Q: The target is a DUF5753 domain-containing protein from Streptomyces: MAVRKGMQEMLVVPGRRDEWLARCAEGLAAAGFKKVETSTLLGQVTGSYTGFTLHGQVTITATPSHQEGHTELSLRSVAGVDNIYALFSSPNERLLKMVKTQLRTLSEGG

The starting binder is an antibody Fv with heavy and light chains: VH: QITLKESGPTLVKPTQTLTLTCTVSGFSLTSYGVNWIRQPPGKALEWLGVIFSNGNTQYNAAFMSRLTITKDNSKNQVVLTMNNMDPVDTATYYCARLTSTLEADYFDYWGQGTLVTVSS VL: DIQMTQSPSSLSASVGDRVTITCKASQDVLSFVAWYQQKPGKAPKLLIYDATSRHTGVPDRFSGSGYGTDFTFTISSLQPEDIATYFCQQFGGTTPTFGQGTKLEIK

This is the structural model for those sequences.
Amino acid sequence: MAVRKGMQEMLVVPGRRDEWLARCAEGLAAAGFKKVETSTLLGQVTGSYTGFTLHGQVTITATPSHQEGHTELSLRSVAGVDNIYALFSSPNERLLKMVKTQLRTLSEGG
Amino acid sequence: QITLKESGPTLVKPTQTLTLTCTVSGFSLTSYGVNWIRQPPGKALEWLGVIFSNGNTQYNAAFMSRLTITKDNSKNQVVLTMNNMDPVDTATYYCARLTSTLEADYFDYWGQGTLVTVSS
Amino acid sequence: DIQMTQSPSSLSASVGDRVTITCKASQDVLSFVAWYQQKPGKAPKLLIYDATSRHTGVPDRFSGSGYGTDFTFTISSLQPEDIATYFCQQFGGTTPTFGQGTKLEIK
């Protein structure tokens, strides 16, 4: 049984935790993720992605930041790609880039 | 120099099995996937399937029951096998290299194509 | 499967004209769209990938735009050698699909 390696990145964003949970769910959907589920109790949003070569799951955990008025987002990706050698970058990096692009748009657009 | 070339042209009778070989040069099959795509006369291209660099395959659901793609990395060959051919399967068949990057997937190099005619 | 609906199906234009071709995806495909040129009797040639990026060696007059479901391919100044059929392709779903093509002719 192969053990999959994940990737985790941290973002600090202005705004309340609960508001960001809703934005993260919207961001995952806008990035093409399906089965988007939110747990307000755990402060988490999870989504699944299935594309042509790229597949995986992303979990975003929102917690209050030590910086007042800010939320810390922990983005964890577990991804794979079947055309691995032709792709010199990590499939986790590709999934997280897609998610981060949408989160940045939602932060800036309001 | 990157090239792909399909075997043929091929004439088959209805119900027979089609076998096409794509011979590649200038890249390794352990590094890139190869797709099979066909184009019926005067119609849109149809993606049939792919064999990825790791050997996994993926097929168009419409053809899945009669389609097999295999490869031999050391011979630089990718083989399409399609059972139970019908006159509607008459088309030009292409193999094409799959390139995947952080930003995109795309079919960057194609063979010249080979005509497959299915008639009695 | 995600359908790619391309328009127009044919187009006649003069050398120097600006030509625009559109594709609409039946579902959101983000930026995962490519555009190809196919001359009679020849294999398709990749022009644009990732909706907007020109493939190596593709002249600047060819460009692409769009995101989500609506995509546009443009030839800024039509040249005689641009006579071909052009078509889009999506990679947003698990099965790549192609538009039906636009046959471009020179007046």

Where do they meet?

A: Target Phe52, on a loop, sits among hydrophobic residues from both antibody chains. The heavy chain also reaches the target loop around Asp82 and Asn83 and the helix bearing Arg94 and Lys97, while the light chain lies near target Ala31 and the strand from Tyr49 to Gly51. Numbering is sequential along each chain, with no antibody scheme applied. All structures and outcomes here are computed predictions, not measurements.

Q: What happens with light G92R, in CDR-L3?

A: Predicted affinity is higher, and this variant becomes the running best. The glycine only brushes target Tyr49, Thr50 and Gly51. Arginine lies against Tyr49 and hydrogen-bonds to the backbone of target Gly32 and Thr50. Its long side chain, tipped with hydrogen-bond donors, seems to reach groups that glycine leaves unused.

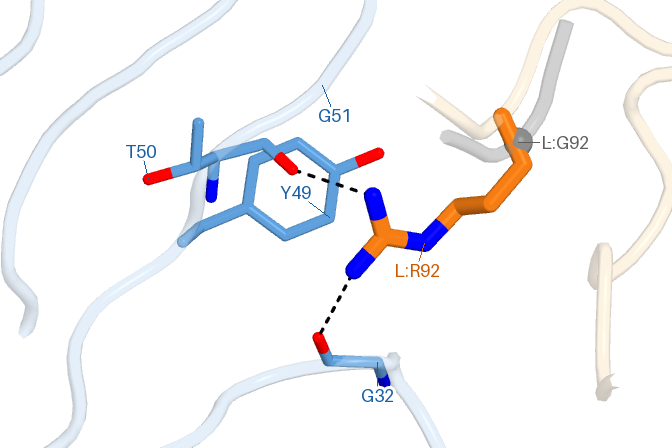
Light G92R is shown with the old residue in gray, the new in orange, and target Gly32, Tyr49, Thr50 and Gly51 in blue. Each close-up shows one of several predicted models, with close polar atoms joined by dashes; the text goes by what most predictions agree on, which may be fewer bonds.

Q: And light G93S, next door?

A: That mutation is predicted to be neutral, so light Gly93 stays. Both glycine and serine make only glancing contact with target Gly51 and Phe52, and the added hydroxyl finds no evident partner.

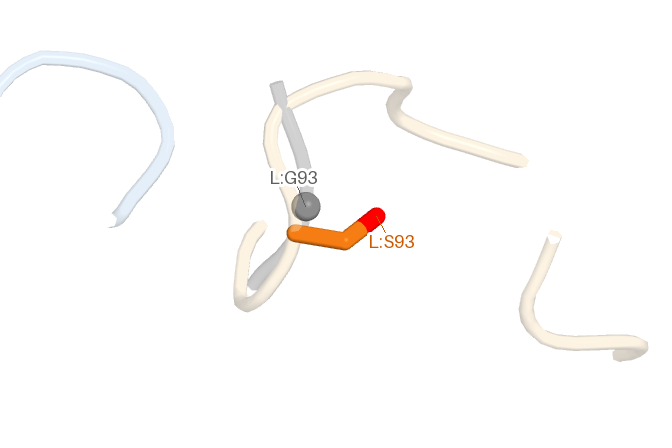
Light G93S is shown with no target residue near enough to draw.

Q: How does light L30Y fare in CDR-L1?

A: The modelled interaction gets weaker. Leucine rests against target Ala31, whereas the tyrosine variant cannot be placed reliably. A larger, rigid ring may fit poorly beside this helix, but there are no trustworthy new contacts to confirm that.

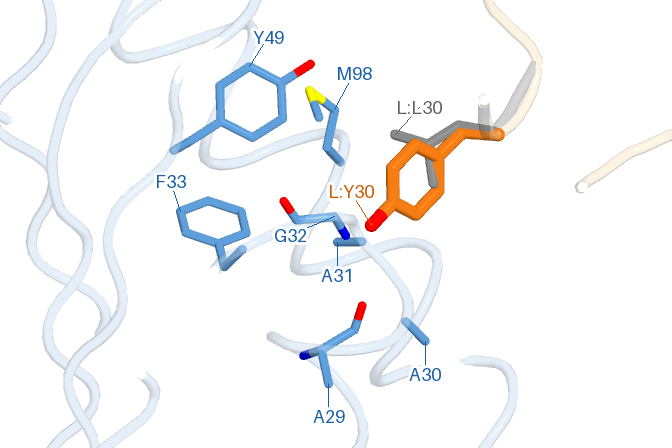
Light L30Y is overlaid on the earlier design's pose, near target Ala30, Ala31, Gly32 and Tyr49.

Q: What does light T94M do in CDR-L3?

A: It is predicted to be deleterious. Threonine skims target Thr50, Gly51 and Phe52, while methionine settles against Thr50. The contacts do not explain the decline, but they show that closer packing need not mean a better design.

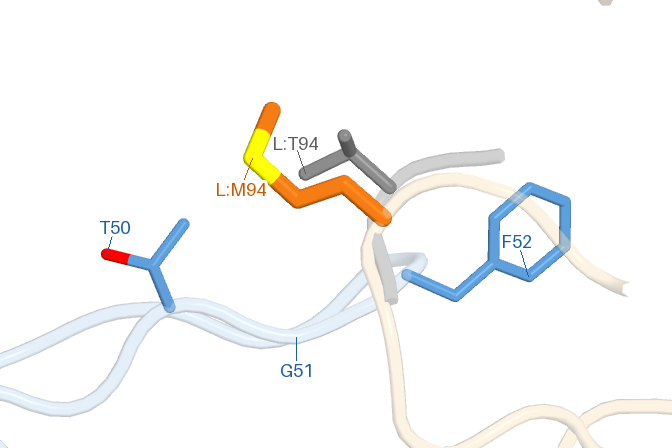
Light T94M appears beside target Thr50, Gly51 and Phe52.

Q: What about heavy S53G, in CDR-H2?

A: Predicted affinity is about the same, and serine is retained. It hydrogen-bonds to target Asn83 and the backbone of Ile84, whereas glycine hardly reaches Asn83. Heavy Asn54 also loses its hydrogen bond and packing with target Asp82. A new backbone hydrogen bond between light Gly93 and target Phe52 may help offset these losses.

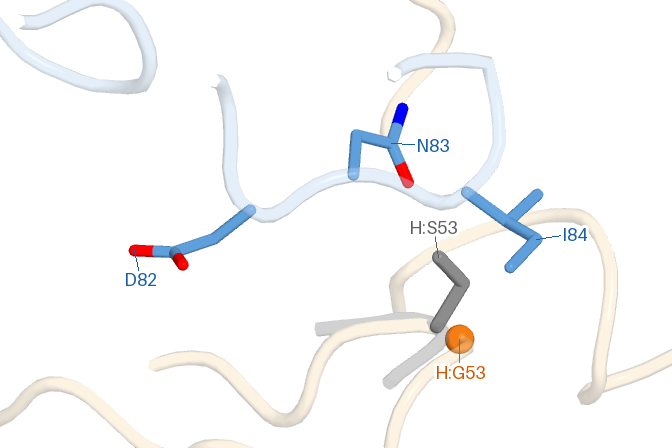
Heavy S53G is drawn with target Asp82, Asn83 and Ile84.

Q: Back in CDR-L3, what comes of light T94K?

A: The modelled interaction is essentially unchanged, so the mutation is not carried forward. Lysine replaces threonine's faint contacts with packing against target Thr50. Methionine does the same and fares worse, so that contact alone cannot account for either result.

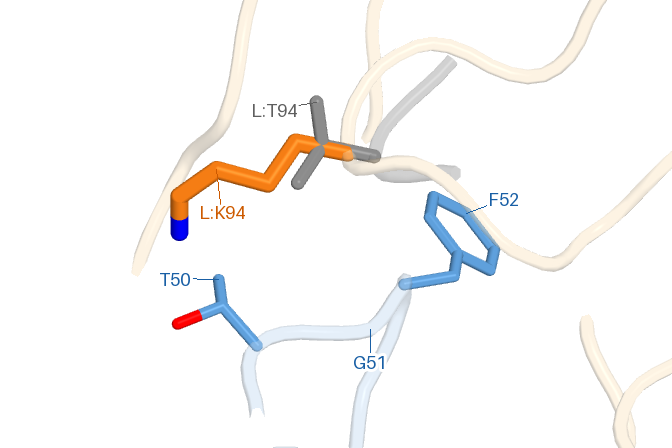
Light T94K is seen alongside target Thr50, Gly51 and Phe52.

Q: How does the trial of heavy Q58F, in CDR-H2, turn out?

A: Predicted affinity is lower. Glutamine just grazes target Phe52, and phenylalanine makes no consistent contact with the target. The swap may give up a useful polar group without burying the ring, though such sparse contacts leave the cause uncertain.

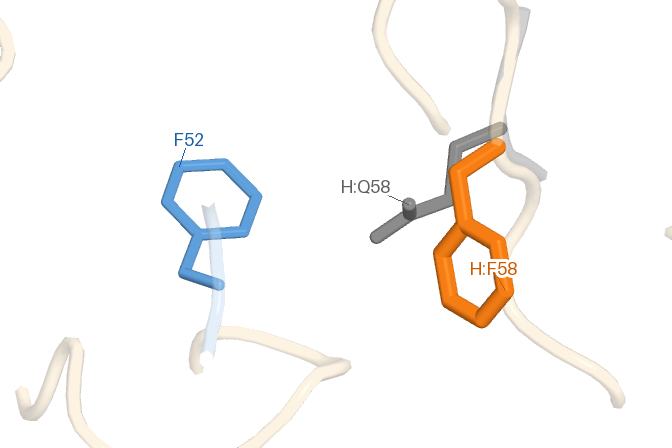
Heavy Q58F is shown near target Phe52.

Q: What if light R92E reverses the charge in CDR-L3?

A: The modelled interaction weakens. Glutamate forms a hydrogen bond to target Tyr49, but gives up arginine's packing there and its bonds to the backbone of target Gly32 and Thr50. A carboxylate cannot donate hydrogen bonds to backbone carbonyls, which plausibly makes it a poor substitute.

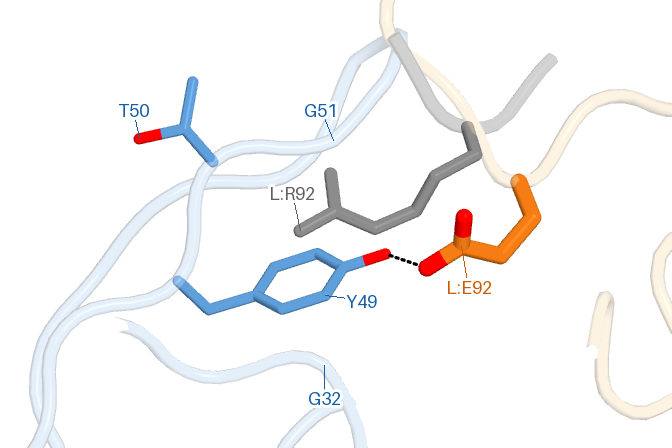
Light R92E is pictured with target Gly32, Tyr49, Thr50 and Gly51.

Q: And light F91L, in the same loop?

A: This is predicted to be beneficial, and it joins light G92R in the running best. Both side chains press against target Phe52, but with leucine present, light Arg92 gains a backbone-to-backbone hydrogen bond with that residue. The smaller side chain may let the loop settle closer while keeping the contact hydrophobic.

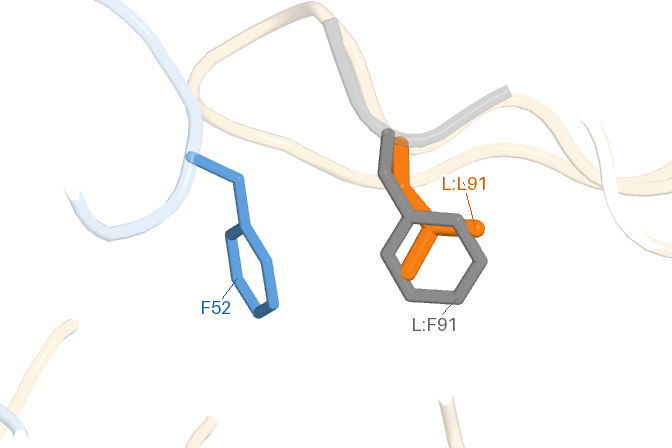
Light F91L appears next to target Phe52.

Q: In CDR-H3, what is the effect of heavy T101W?

A: Predicted affinity is much lower. Threonine lightly touches target Tyr85 and Arg94, while tryptophan leans on target Phe88. Heavy Leu102 loses its packing with target Glu93 and Arg94, although it gains a backbone hydrogen bond to target Ser89 and heavy Glu103 gains packing with target Lys97. The bulky ring probably shifts the loop into a poorer fit against the helix.

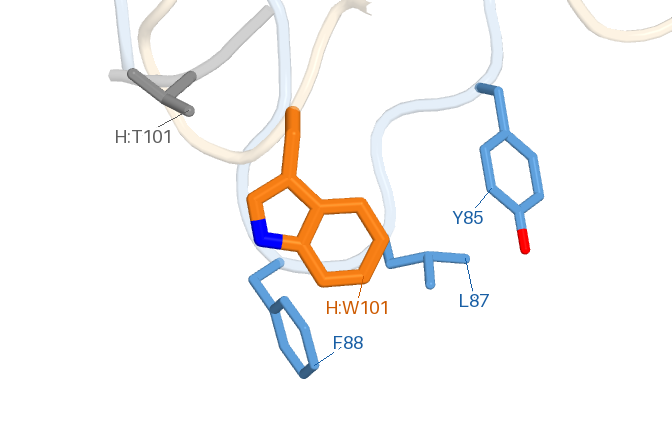
Heavy T101W is drawn among target Tyr85, Leu87 and Phe88.

Q: What does heavy F52M do in CDR-H2?

A: The modelled interaction gets much stronger, and the running best takes on this mutation too. The binder's phenylalanine lies against target Asp82 and Asn83, whereas methionine lies against target Thr53 and Asn83. Heavy Gln58 gains a hydrogen bond to the backbone of target Thr53, light Gly93 gains a backbone bond with target Phe52, and light Thr94 closes on target Gly51.

In exchange, heavy Gly33 and Ser53 lose backbone hydrogen bonds to target Asn83, and heavy Asn54 loses packing with target Asp82. Flexible methionine seems to let both chains sit better around target Gly51 to Thr53.

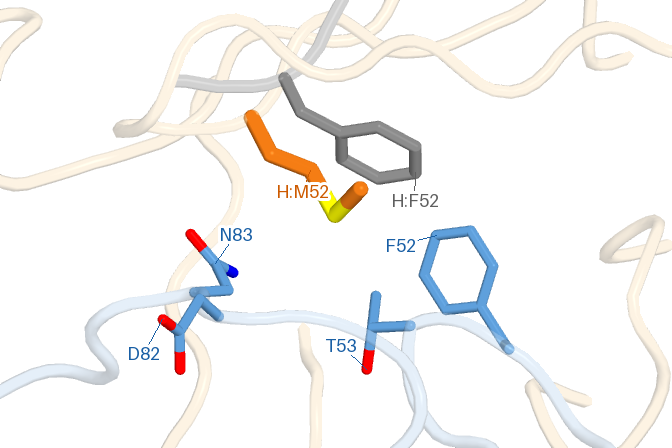
Heavy F52M is shown with target Phe52, Thr53, Asp82 and Asn83.

Q: How about heavy L102E, in CDR-H3?

A: It is predicted to be strongly deleterious. Leucine nestles among target Ser89, Glu93, Arg94 and Lys97, while glutamate puts a negative charge near Glu93. Long charged side chains also offer hydrocarbon surface, so the mutation likely trades useful packing for repulsion. Light Thr94 also loses its packing with target Gly51.

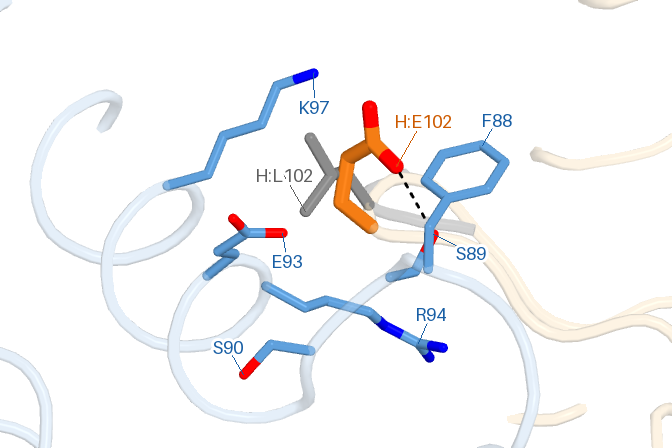
Heavy L102E is seen beside target Ser89, Glu93, Arg94 and Lys97.

Q: What happens when light T94K is made in the current running best?

A: Predicted affinity is now far lower. Threonine here fits against target Gly51, whereas lysine only skims target Thr50, Gly51 and Phe52. Hydrogen bonds to the target backbone from heavy Gln58, heavy Ser100 and light Gly93 disappear, despite some heavy-chain gains elsewhere. The same mutation is neutral in the earlier background, which suggests that the rearranged interface is less tolerant at this position.

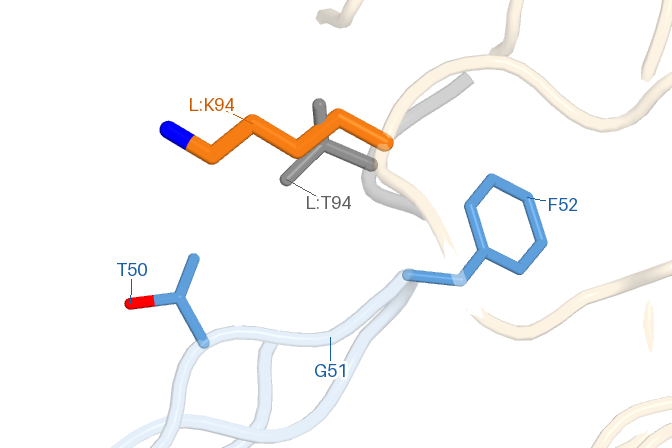
Light T94K is pictured near target Thr50, Gly51 and Phe52.

Q: And heavy L98K, in CDR-H3?

A: The modelled interaction becomes much weaker. Leucine is part of the hydrophobic lining around target Phe52. The lysine variant has no dependable bound arrangement, so the cost of burying a charge is a plausible explanation only.

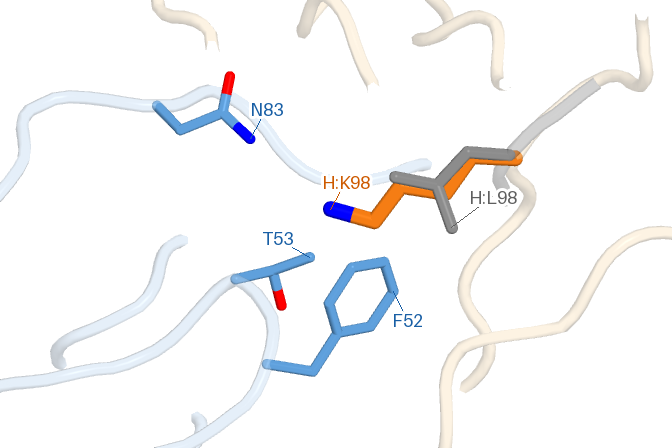
Heavy L98K is superimposed on the earlier design's pose, with target Phe52, Thr53 and Asn83.

Q: What does an aromatic side chain do in light T94W?

A: It lowers predicted affinity. Despite its size, tryptophan only brushes target Gly51 and Phe52, losing threonine's closer fit against Gly51. A compact side chain seems to suit this spot in the running best.

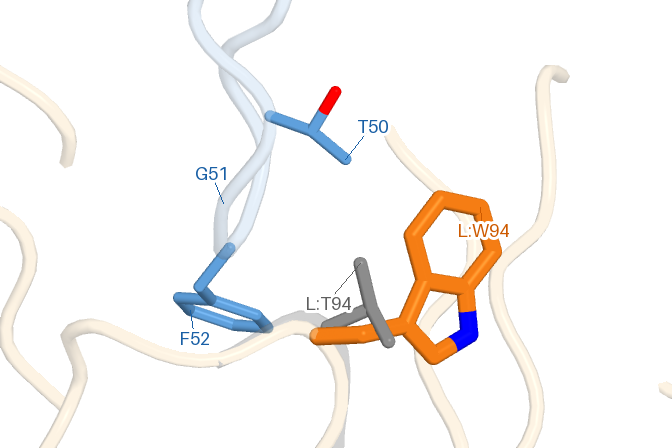
Light T94W is drawn beside target Thr50, Gly51 and Phe52.

Q: How does heavy L98W compare with the running best?

A: Its predicted affinity is much lower. Tryptophan keeps leucine's contact with target Phe52 and adds target Thr53 and Tyr85. However, heavy Gln58 and Ser100 lose their hydrogen bonds to the backbone of target Thr53 and Ala86, respectively, and light Thr94 loses its packing with target Gly51. The extra bulk may wedge the surrounding interface apart.

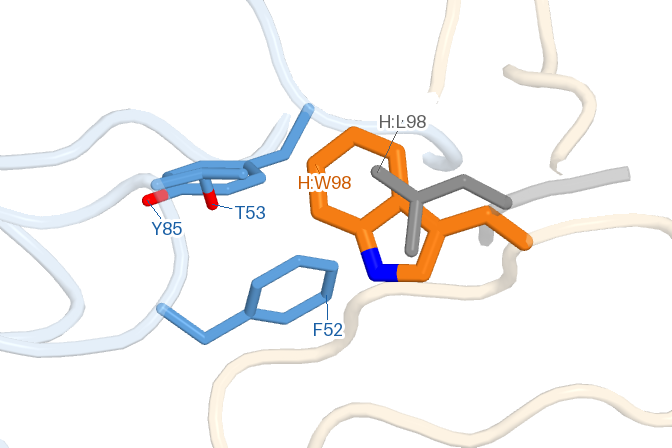
Heavy L98W appears with target Phe52, Thr53 and Tyr85.

Q: What about heavy D105P, also in CDR-H3?

A: That is predicted to be highly deleterious. Aspartate touches target Phe52, hydrogen-bonds to Thr53 and forms a salt bridge with Arg94. Proline keeps only the Phe52 packing. Heavy Ser100 also loses its backbone bond with target Ala86, though heavy Leu98 gains contact with target Tyr85. The missing polar interactions probably matter, and proline may also constrain the loop.

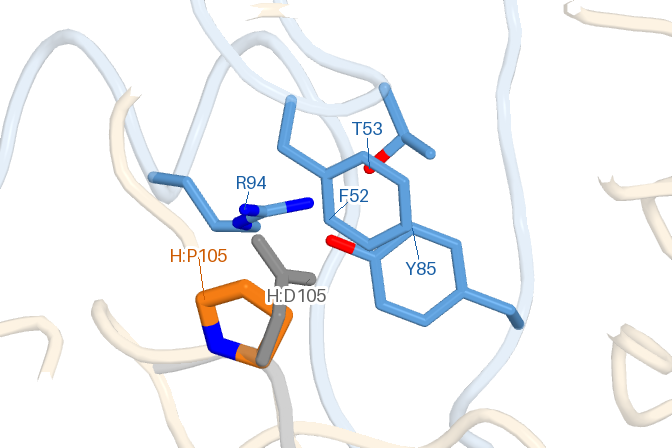
Heavy D105P is shown among target Phe52, Thr53, Tyr85 and Arg94.

Q: And light R92W, in CDR-L3?

A: The modelled interaction gets far weaker. Arginine lies along target Tyr49 and bonds to the backbone of target Gly32, Thr50 and Phe52. The tryptophan variant's placement is too uncertain to interpret, but a rigid ring presumably cannot reproduce arginine's reach and hydrogen bonding.

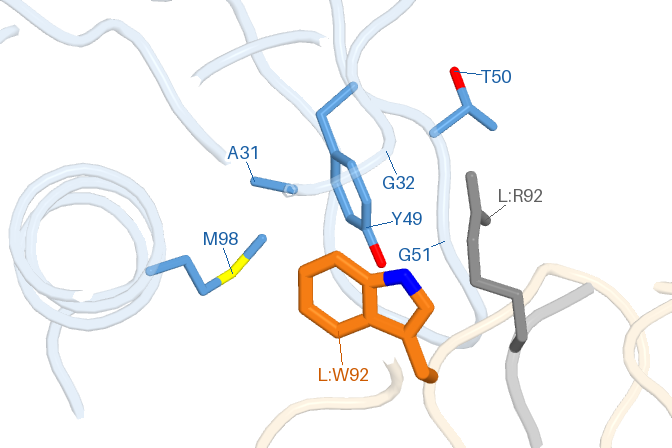
Light R92W is seen with target Ala31, Gly32, Tyr49, Thr50, Gly51 and Met98.

Q: Which design is best overall?

A: The one combining light G92R, light F91L and heavy F52M. Its predicted affinity is much higher than the start's, and its interface is modelled with confidence.

Its sequence is: VH: QITLKESGPTLVKPTQTLTLTCTVSGFSLTSYGVNWIRQPPGKALEWLGVIMSNGNTQYNAAFMSRLTITKDNSKNQVVLTMNNMDPVDTATYYCARLTSTLEADYFDYWGQGTLVTVSS VL: DIQMTQSPSSLSASVGDRVTITCKASQDVLSFVAWYQQKPGKAPKLLIYDATSRHTGVPDRFSGSGYGTDFTFTISSLQPEDIATYFCQQLRGTTPTFGQGTKLEIK

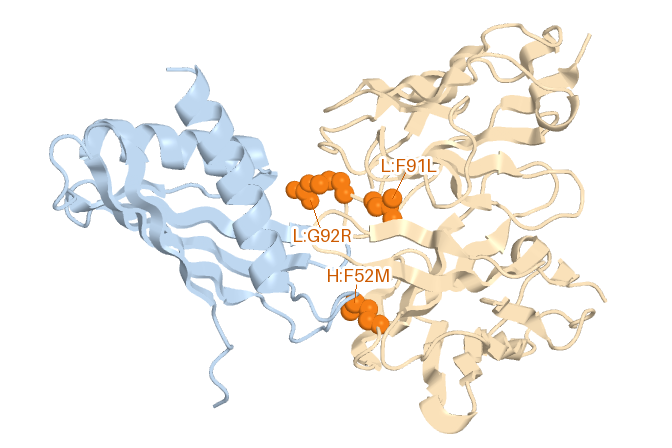
The whole final complex shows the target in pale blue, the binder in pale orange, and side chains that differ from the start as orange spheres.

Q: What does this target want from a binder?

A: The predictions favor a hydrophobic pocket for target Phe52, lined by heavy Trp47, Leu98 and Phe107 and light Leu91 and Pro96. Moderate size suits this region: leucine is preferred to phenylalanine at light 91 and to tryptophan at heavy 98, and flexible methionine is preferred to phenylalanine at nearby heavy 52.

Around the pocket, they favor hydrogen bonds to the target backbone, notably from light Arg92 and heavy Gln58, with compact light Thr94 against target Gly51. At the target helix, they favor hydrophobic heavy Leu102, with acidic heavy Glu103 and Asp105 paired to target Lys97 and Arg94, respectively.

They argue against lysine at heavy 98, a negative charge beside target Glu93, proline at heavy 105, and glutamate at light 92. The aromatic replacements tried at light 30, 92 and 94 and heavy 58 and 101 all lower predicted affinity. Added bulk is best judged by what happens to the neighbouring contacts, and a mutation tolerated in one background needs checking again in another.